Varying a nanobody against a RuvB winged helix domain

A site that mixes charged side chains, nonpolar patches and exposed backbone poses several chemical problems at once. A binder has to cover the nonpolar surface while making up for the water it strips from the polar groups. The target here, a RuvB C-terminal winged helix domain-containing protein, presented such a site across its helices and an adjoining loop.

Target sequence: MDRHGFDSLDRRLLATLVENFAGGPVGLDSLATAIGEERDTIEDVIEPYLIQQGYLMRTPRGRTATPKTWDYLGLRAPADRTQRGIFESE

Starting nanobody sequence: EVQLVESGGGLVQPGGSLRLSCAASGFTLSSDAMSWVRQAPGKGLEWIGRIFIVGIAFYNPSLQSLVTISRDNSKNTLYLQMNSLRAEDTATYYCARAVSGRGGFDYWGQGTTVTVSS

Co-folded model of the target and the binder:
């Protein structure tokens, strides 16, 4: 576990949510496929603690990372852009 | 002042391995996600990968079997391990402080040049 009480699956879920889905919103099935876990494991085992700690939200459109998740991973949220990515068109 | 200084480049033979270093100053690596990118002569920039402060890394799928990103927070230094190098890996390699979005970053270094040649 790390300094937040997160194990390797917790960190994997948060990192994947941010890296592959831009922090959401993303559906449970898509998230499960991306991290290689069963839906029930994500929904019943992993997500409750992350939601309780304020890192993840379930919304009508899917799971969304909170600003705490972006800070935890060392990134700014998409709405707080300070620079375009170098691989984006001009 | 934020500075990133890459080092460890040079001439290496095909099939060889090389570890690049990126010394950070003006900020703590434990606080920011970091990326490696490269630019081959006459080509555009190519994203290599990103490491989050929690140690999880994501890689360009075309390179993931060849590269590993790591960091040593006690030395405030980021590393890129490259294995099984080929001529097409000849490029200038840059480290960068990552922001949201793949390939997004707000600071980058001067680069270090790797030449893969017999």
């Amino acid at each position: 576990m790390d300094r937040h009480g997160f194990d390797s699956l917790d960190r994997r879920l948060l990192a994947t949510l941010v890296e592959n889905f831009a922090g959401g919103p993303v559906g449970l099935d898509s998230l499960a496929t991306a991290i290689g876990e069963e839906r029930d494991t994500i929904e019943d085992v992993i997500e409750p603690y992350l939601i309780q700690q304020g890192y993840l939200m379930r919304t009508p459109r899917g799971r969304t990372a909170t600003p705490k998740t972006w800070d935890y991973l060392g990134l700014r949220a998409p709405a707080d852009r300070t620079q375009r990515g170098i691989f984006e068109s001009e | 002042e934020v500075q990133l200084v890459e080092s460890g480049g040079g001439l290496v033979q095909p099939g060889g391995s090389l570890r690049l270093s990126c010394a950070a100053s003006g900020f703590t690596l434990s606080s920011d996600a970091m990326s490696w990118v490269r630019q081959a002569p006459g080509k555009g920039l190519e994203w290599i990968g990103r490491i989050f402060i929690v140690g999880i890394a994501f890689y360009n799928p075309s390179l993931q079997s060849l590269v590993t990103i790591s960091r040593d927070n006690s030395k405030n230094t980021l590393y890129l391990q490259m294995n099984s190098l080929r001529a097409e890996d000849t490029a200038t390699y840059y480290c960068a402080r990552a922001v949201s979005g793949r390939g997004g970053f707000d600071y980058w270094g001067q680069g270090t040049t790797v030449t893969v040649s017999s």

All structures and effects described here came from computational prediction, and none was measured. Residues are numbered sequentially along each chain, with no antibody numbering scheme, and belong to the binder unless marked as the target's.

In the starting model, CDR2 residues F52, I53, V54, I56 and F58 lay against the target's helices. R50 in CDR2 and R102 in CDR3 formed salt bridges with target E19, while A33 in CDR1 and I53 made backbone hydrogen bonds with target G74 and L73, respectively. Each mutant was built on, and compared with, the best design up to that point, called the parent.

1. When F52L/S100N/F105Y was introduced, the complex was predicted to be weaker. In the parent, F52 covered target A15, V18, E19, L73 and L75. In CDR3, S100 rested on target W70 and P78, and F105 had no consistent partner. The mutant could not be placed reliably on the target, so the loss could not be traced to any one contact or change.

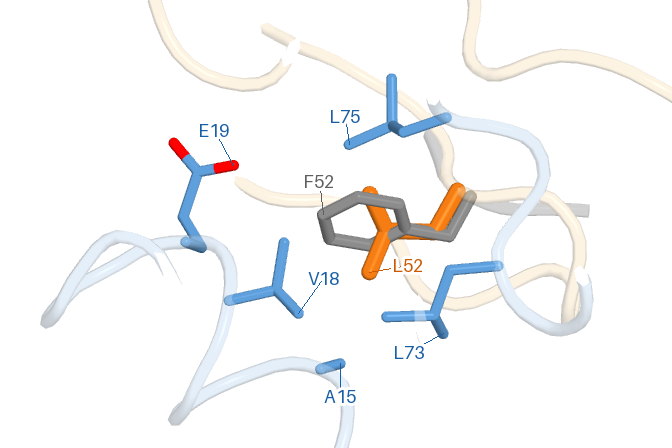
F52L with the mutant laid onto the parent's pose, showing the old side chain in gray, the new one in orange and target A15, V18, E19, L73 and L75 in blue. Here and below, any dashes link polar atoms that lie close in one sampled model; the description keeps to bonds found in a majority of the models.

2. The F58E mutant's affinity was estimated to be lower than the parent's. The CDR2 ring had lain across target A15, T16 and E19. No dependable pose emerged for the mutant, but glutamate probably gave up that nonpolar cover and brought a negative charge close to target E19.

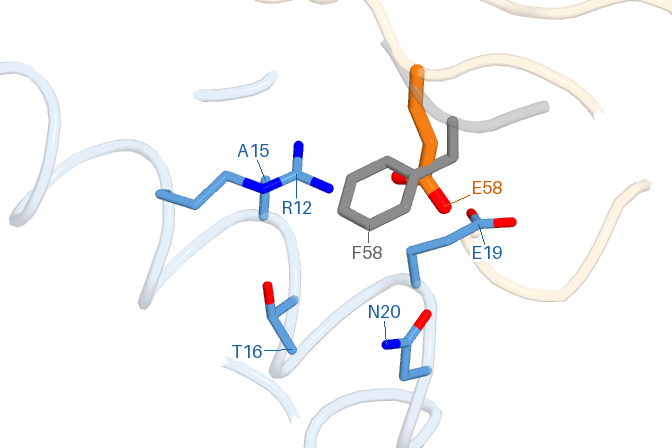
F58E beside target R12, A15, T16, E19 and N20.

3. After R102Y/F105Y/D106L, all in CDR3, the binder was expected to hold the target more loosely. R102 had paired with target E19, whereas F105 had no steady contact and D106 only grazed target R76 and T82. Neutral tyrosine cannot replace a salt bridge, a plausible cause, although the mutant's placement was uncertain and three residues changed together.

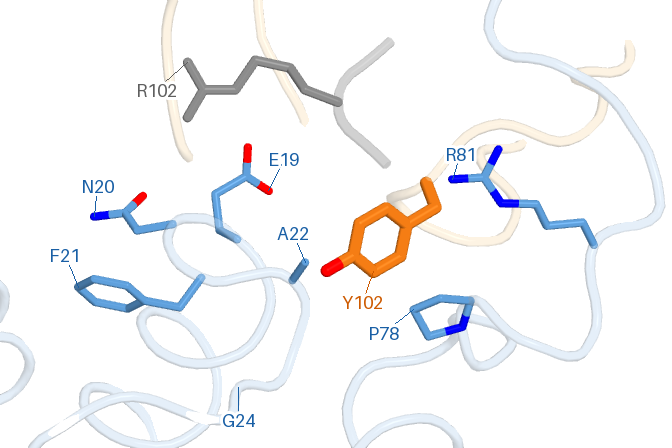
R102Y, laid onto the parent's pose, near target E19, N20, F21 and A22.

4. With S31G/F52L/F105M, the modelled complex was weaker. S31 in CDR1 had only brushed target G74, so F52 was the one substantial contact altered. Leucine might have covered less of the patch around target A15 and L73, and glycine might have loosened CDR1, but there was no trustworthy pose against which to check either idea.

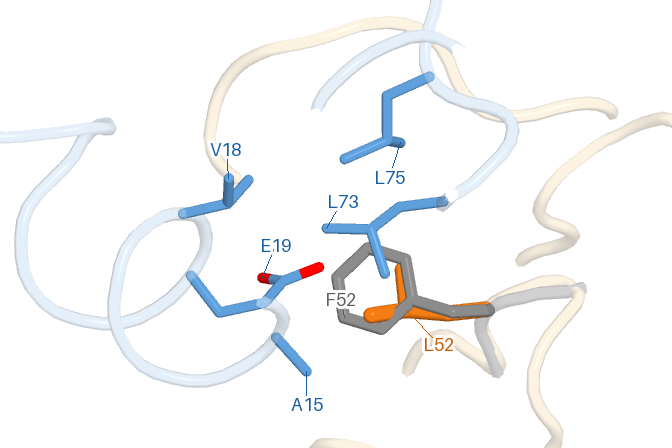
F52L among target A15, V18, E19, L73 and L75.

5. The V54I mutant's affinity was estimated to be higher than the parent's. Valine at this CDR2 position touched target R11 and Y72, and isoleucine kept both while also reaching target L73. The extra carbon probably buried more nonpolar surface without giving up valine's branched shape. V54I was carried forward.

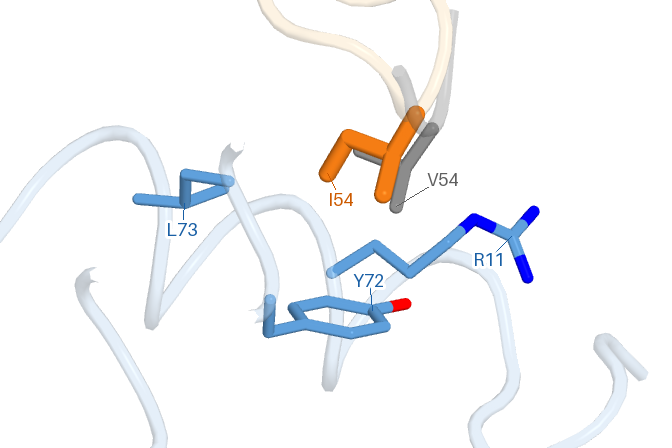
V54I against target R11, Y72 and L73.

6. After F52L alone, the binder was predicted to hold the target far more loosely than the new parent did. Phenylalanine had linked target A15, V18 and E19 on one side with target L73 and L75 on the other, and the leucine mutant had no well-defined pose. With these neighboring residues, the broad ring appeared important for seating CDR2.

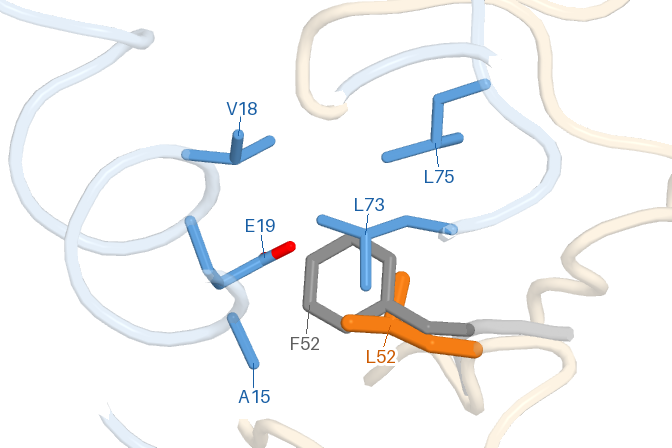
F52L facing target A15, V18, E19, L73 and L75.

7. When G103N was introduced, the computed strength of the complex was essentially unchanged. This CDR3 glycine had skimmed target F87, and asparagine found no lasting partner. Little seemed to be lost or gained at this edge of the interface, and the parent was kept.

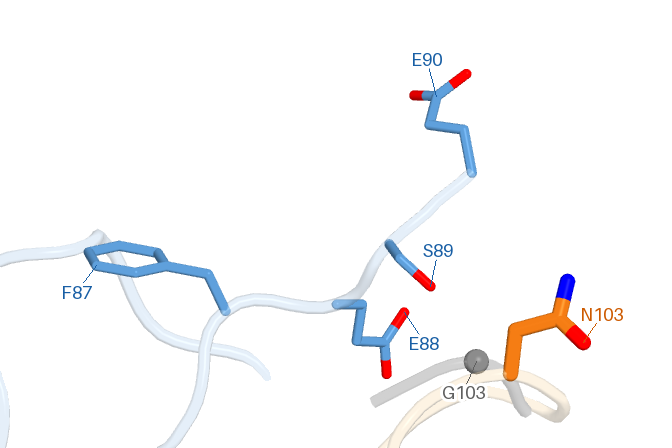
G103N near target F87, E88, S89 and E90.

8. For R50K/G104I/F105V, the estimated affinity was lower than the parent's. Lysine kept the salt bridge with target E19 but lost arginine's contact with target L75. I104 reached target Q83, where glycine had no steady contact. In this parent, F105 lay against target G85 and F87 and made a backbone hydrogen bond with the former, whereas valine only grazed target Q83 and I86. The losses apparently outweighed the gain.

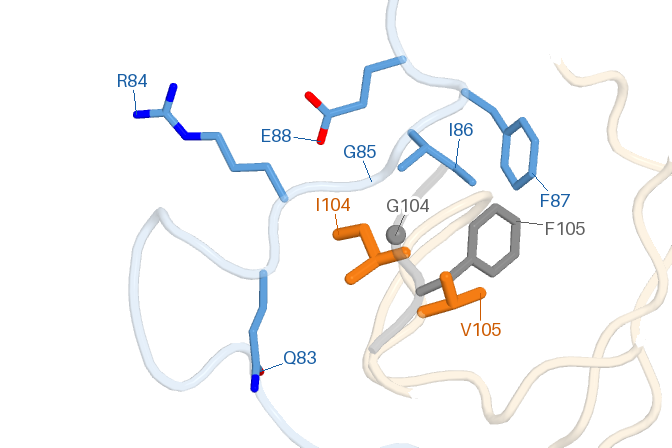
G104I/F105V along target residues Q83 to E88.

9. After D32F/F52L/I53A, the binder was predicted to hold the target more tightly than the parent did. In CDR1, D32 had formed a salt bridge with target R76, while F32 merely brushed target G74. L52 retained only target A15 and L73. A53 let go of target Y72 and G74 but kept its packing and backbone hydrogen bond with target L73. Elsewhere, W47, R50 and I56 gained packing against target F87, E19 and R12, respectively, while S100 lost its packing on target W70 and its backbone bond to target R76. Since F52L alone had been so unfavorable, its companions probably let the loops settle in a way that suited leucine, though their separate roles were unresolved. All three changes were carried forward.

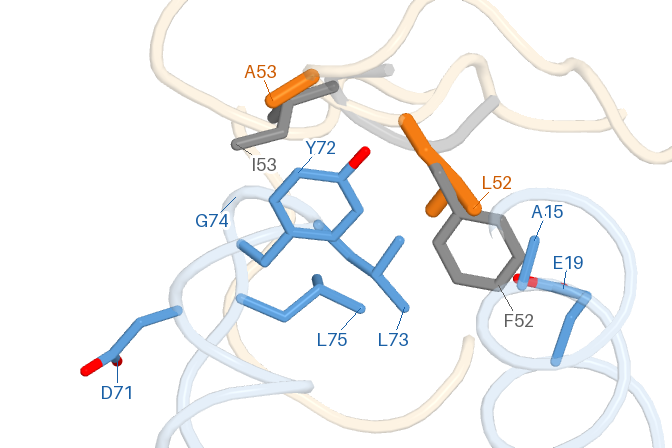
F52L/I53A with target A15, E19, Y72, L73, G74 and L75.

10. With S100R, the modelled complex was about as tight as before. Serine had only light contact with target W70, L75, R76 and P78. Arginine lay along target W70, L75, R76 and A77 and made a backbone hydrogen bond with target R76. As the pose shifted, L52 reached target E19 and V99 reached target P78, but V99 lost its own backbone bond to target R76, and R50 and I56 lost packing on target E19 and R12. The exchanges seemed to cancel, and the parent stayed.

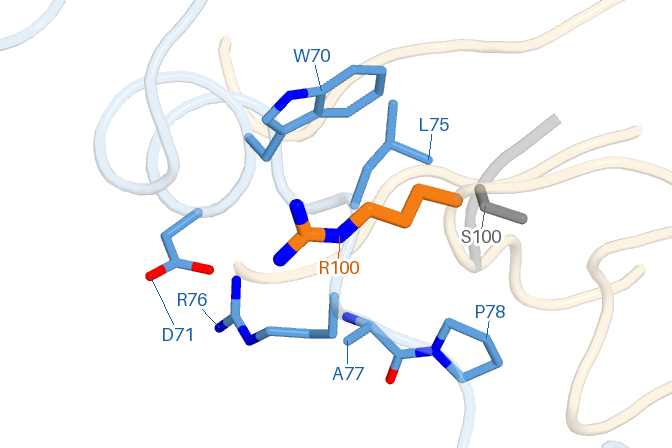
S100R, with the parent laid onto the new pose, beside target W70, L75, R76, A77 and P78.

11. The R50K mutant's affinity was estimated to be below the parent's. Lysine still touched and paired with target E19, but it no longer met target L75, and I56 lost contact with target R12. Positive charge alone thus seemed insufficient here. Arginine's longer side chain and flat end probably let it serve the acid and the leucine at once.

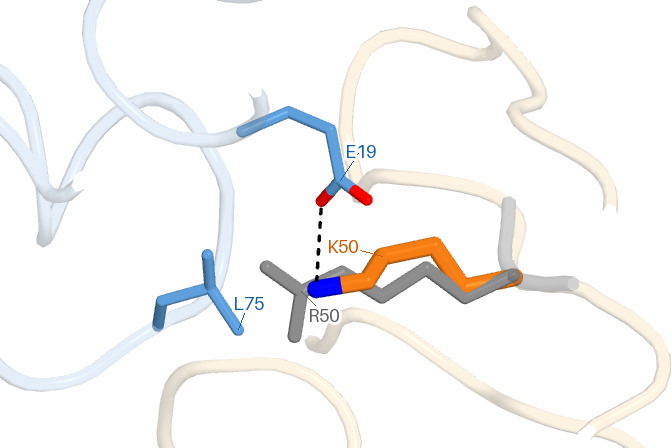
R50K beside target E19 and L75.

12. After F32Y/I54V/V99N, the binder was expected to grip the target far more loosely. F32 had barely met target G74, I54 had covered target R11, Y72 and L73, and V99 in CDR3 had held target R76 through packing and a backbone hydrogen bond. Undoing V54I probably contributed, as might the polar residue at 99, but the mutant's pose was too uncertain to show this.

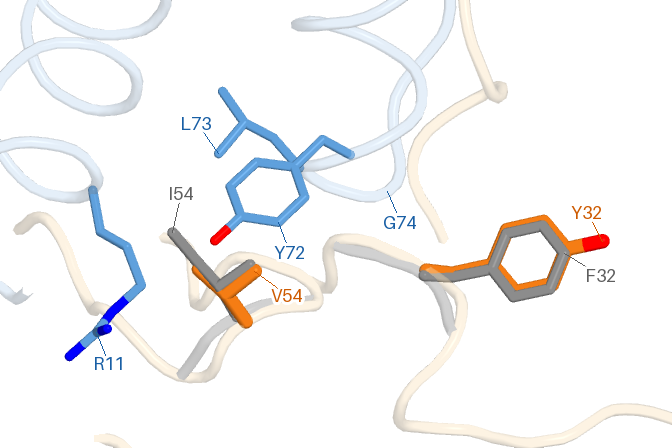
F32Y/I54V, laid onto the parent's pose, with target R11, Y72, L73 and G74.

13. When S31F/A33V/V99E was introduced, the complex was predicted to be much weaker. S31 had been marginal, but A33 and V99 had fastened the target's loop through backbone bonds to its G74 and R76, with A33 also resting on target L75. Backbone pairing needs a close approach, which added bulk or charge may have disturbed. No reliable pose was available to confirm that.

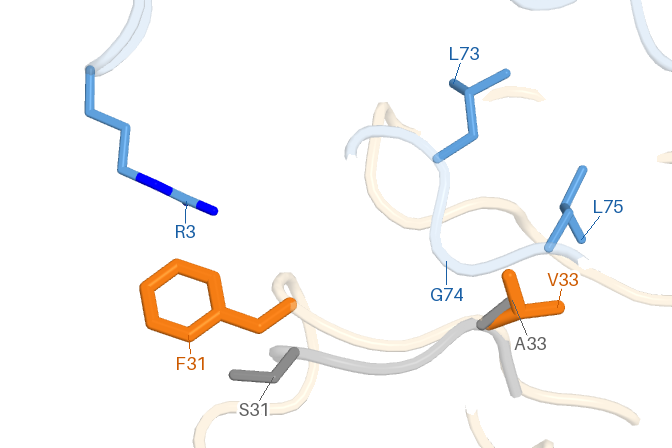
S31F/A33V near target R3, L73, G74 and L75.

14. The affinity of F32Y/S100N/G103N was estimated to be lower than the parent's. Y32 grazed target G74 just as phenylalanine had. N100 kept faint contact with target L75 and R76 but not with target W70 and P78, and N103 lost glycine's light touch on target G85, I86 and F87. I56 also left target R12. These small losses may have added up, but none stood out as the cause.

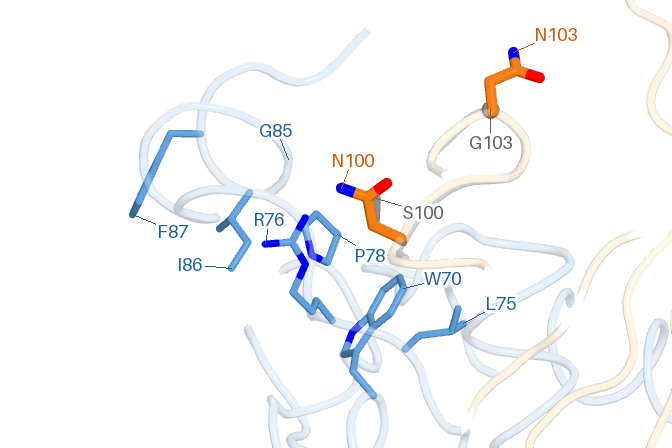
S100N/G103N with target W70, L75, R76, P78, G85, I86 and F87.

15. After G104D, the binder was predicted to hold the target far more tightly than the parent did. Neither glycine nor aspartate at this CDR3 position made a steady target contact. S100 settled onto target P78 and I56 lost target R12, which hardly explained so large a gain. Aspartate may have restrained the loop or attracted target arginines from a distance. G104D was carried forward.

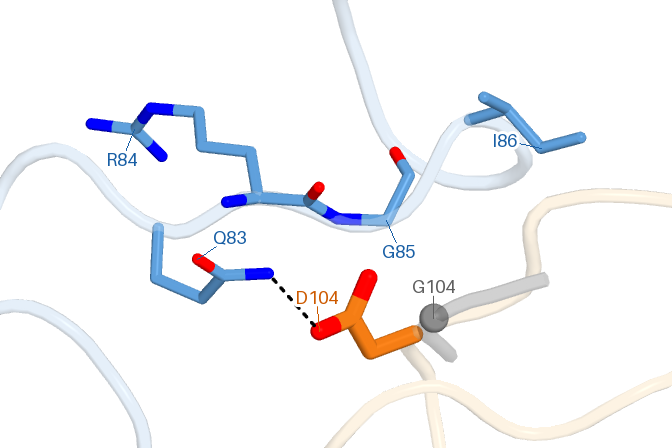
G104D near target Q83, R84, G85 and I86.

16. With S31I/F58Q/F105M, the computed complex was far weaker. Position 31 still only brushed target G74. Q58 kept target E19 but lost the ring's contacts with target A15 and T16, and M105 lost target F87. The pose shifted, taking R50 off target L75 and both L52 and I56 off target A15. Together with F58E, this suggested that a polar residue at 58 suits the helix poorly, though the change at 105 may also have mattered.

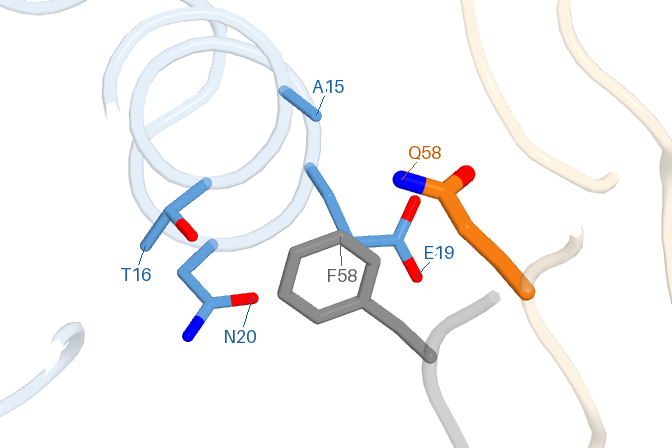
F58Q over target A15, T16, E19 and N20.

17. The I54V/S100Y/R102G mutant's affinity was estimated to be far below the parent's. This time valine kept the same partners as isoleucine. Y100 stayed on target W70 and traded contact with target P78 for a backbone bond to target R76. G102 lost both packing and the salt bridge with target E19, and R50 stopped packing on that glutamate as L52 began to. Losing R102 was a likely cause, in line with mutant 3, although neither mutant isolated it.

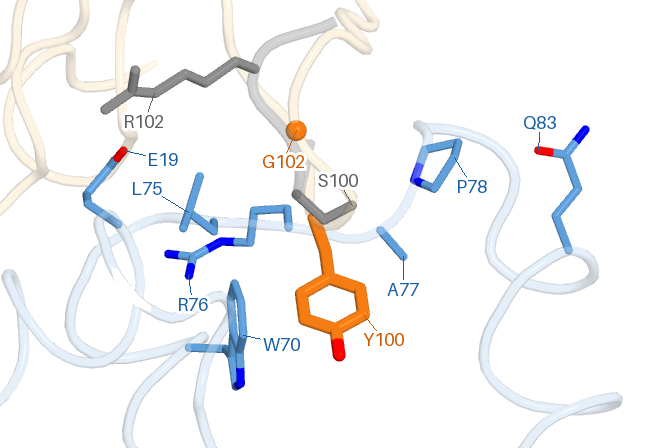
S100Y/R102G with target E19, W70, L75, R76 and P78.

The best design of the series was mutant 15, which differed from the start by D32F/F52L/I53A/V54I/G104D. It was predicted to bind far more tightly than the starting nanobody, and its interface was modelled with confidence.

Final sequence: EVQLVESGGGLVQPGGSLRLSCAASGFTLSSFAMSWVRQAPGKGLEWIGRILAIGIAFYNPSLQSLVTISRDNSKNTLYLQMNSLRAEDTATYYCARAVSGRGDFDYWGQGTTVTVSS

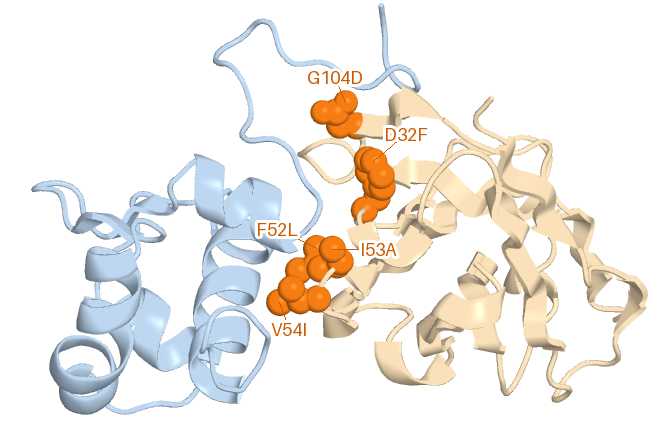
The whole final complex, with the target in pale blue, the binder in pale orange and the side chains that differ from the start as orange spheres.

Against this target, the predictions favored a nonpolar CDR2 face over the helices: isoleucine at 54 against target R11, Y72 and L73, and phenylalanine at 58 across target A15, T16 and E19. I56, which was never varied, completed that face. Position 52 depended on its surroundings, and leucine was favored there only in the company of F32 and A53. At target E19, the preferred designs supplied arginines at both 50 and 102, with R50 also reaching target L75.

Along the target's loop, the favored designs kept backbone hydrogen bonds from compact nonpolar residues, A33, A53 and V99, to target G74, L73 and R76. Serine was sufficient at 100, F105 covered target F87, and aspartate was strongly favored at 104 despite having no steady partner. The predictions argued against lysine at 50, glutamate at 58, valine at 54 and F52L on its own. Less firmly, because the evidence came from combined changes, they also argued against removing R102, putting glutamine at 58, replacing F105, enlarging A33 or making position 99 polar.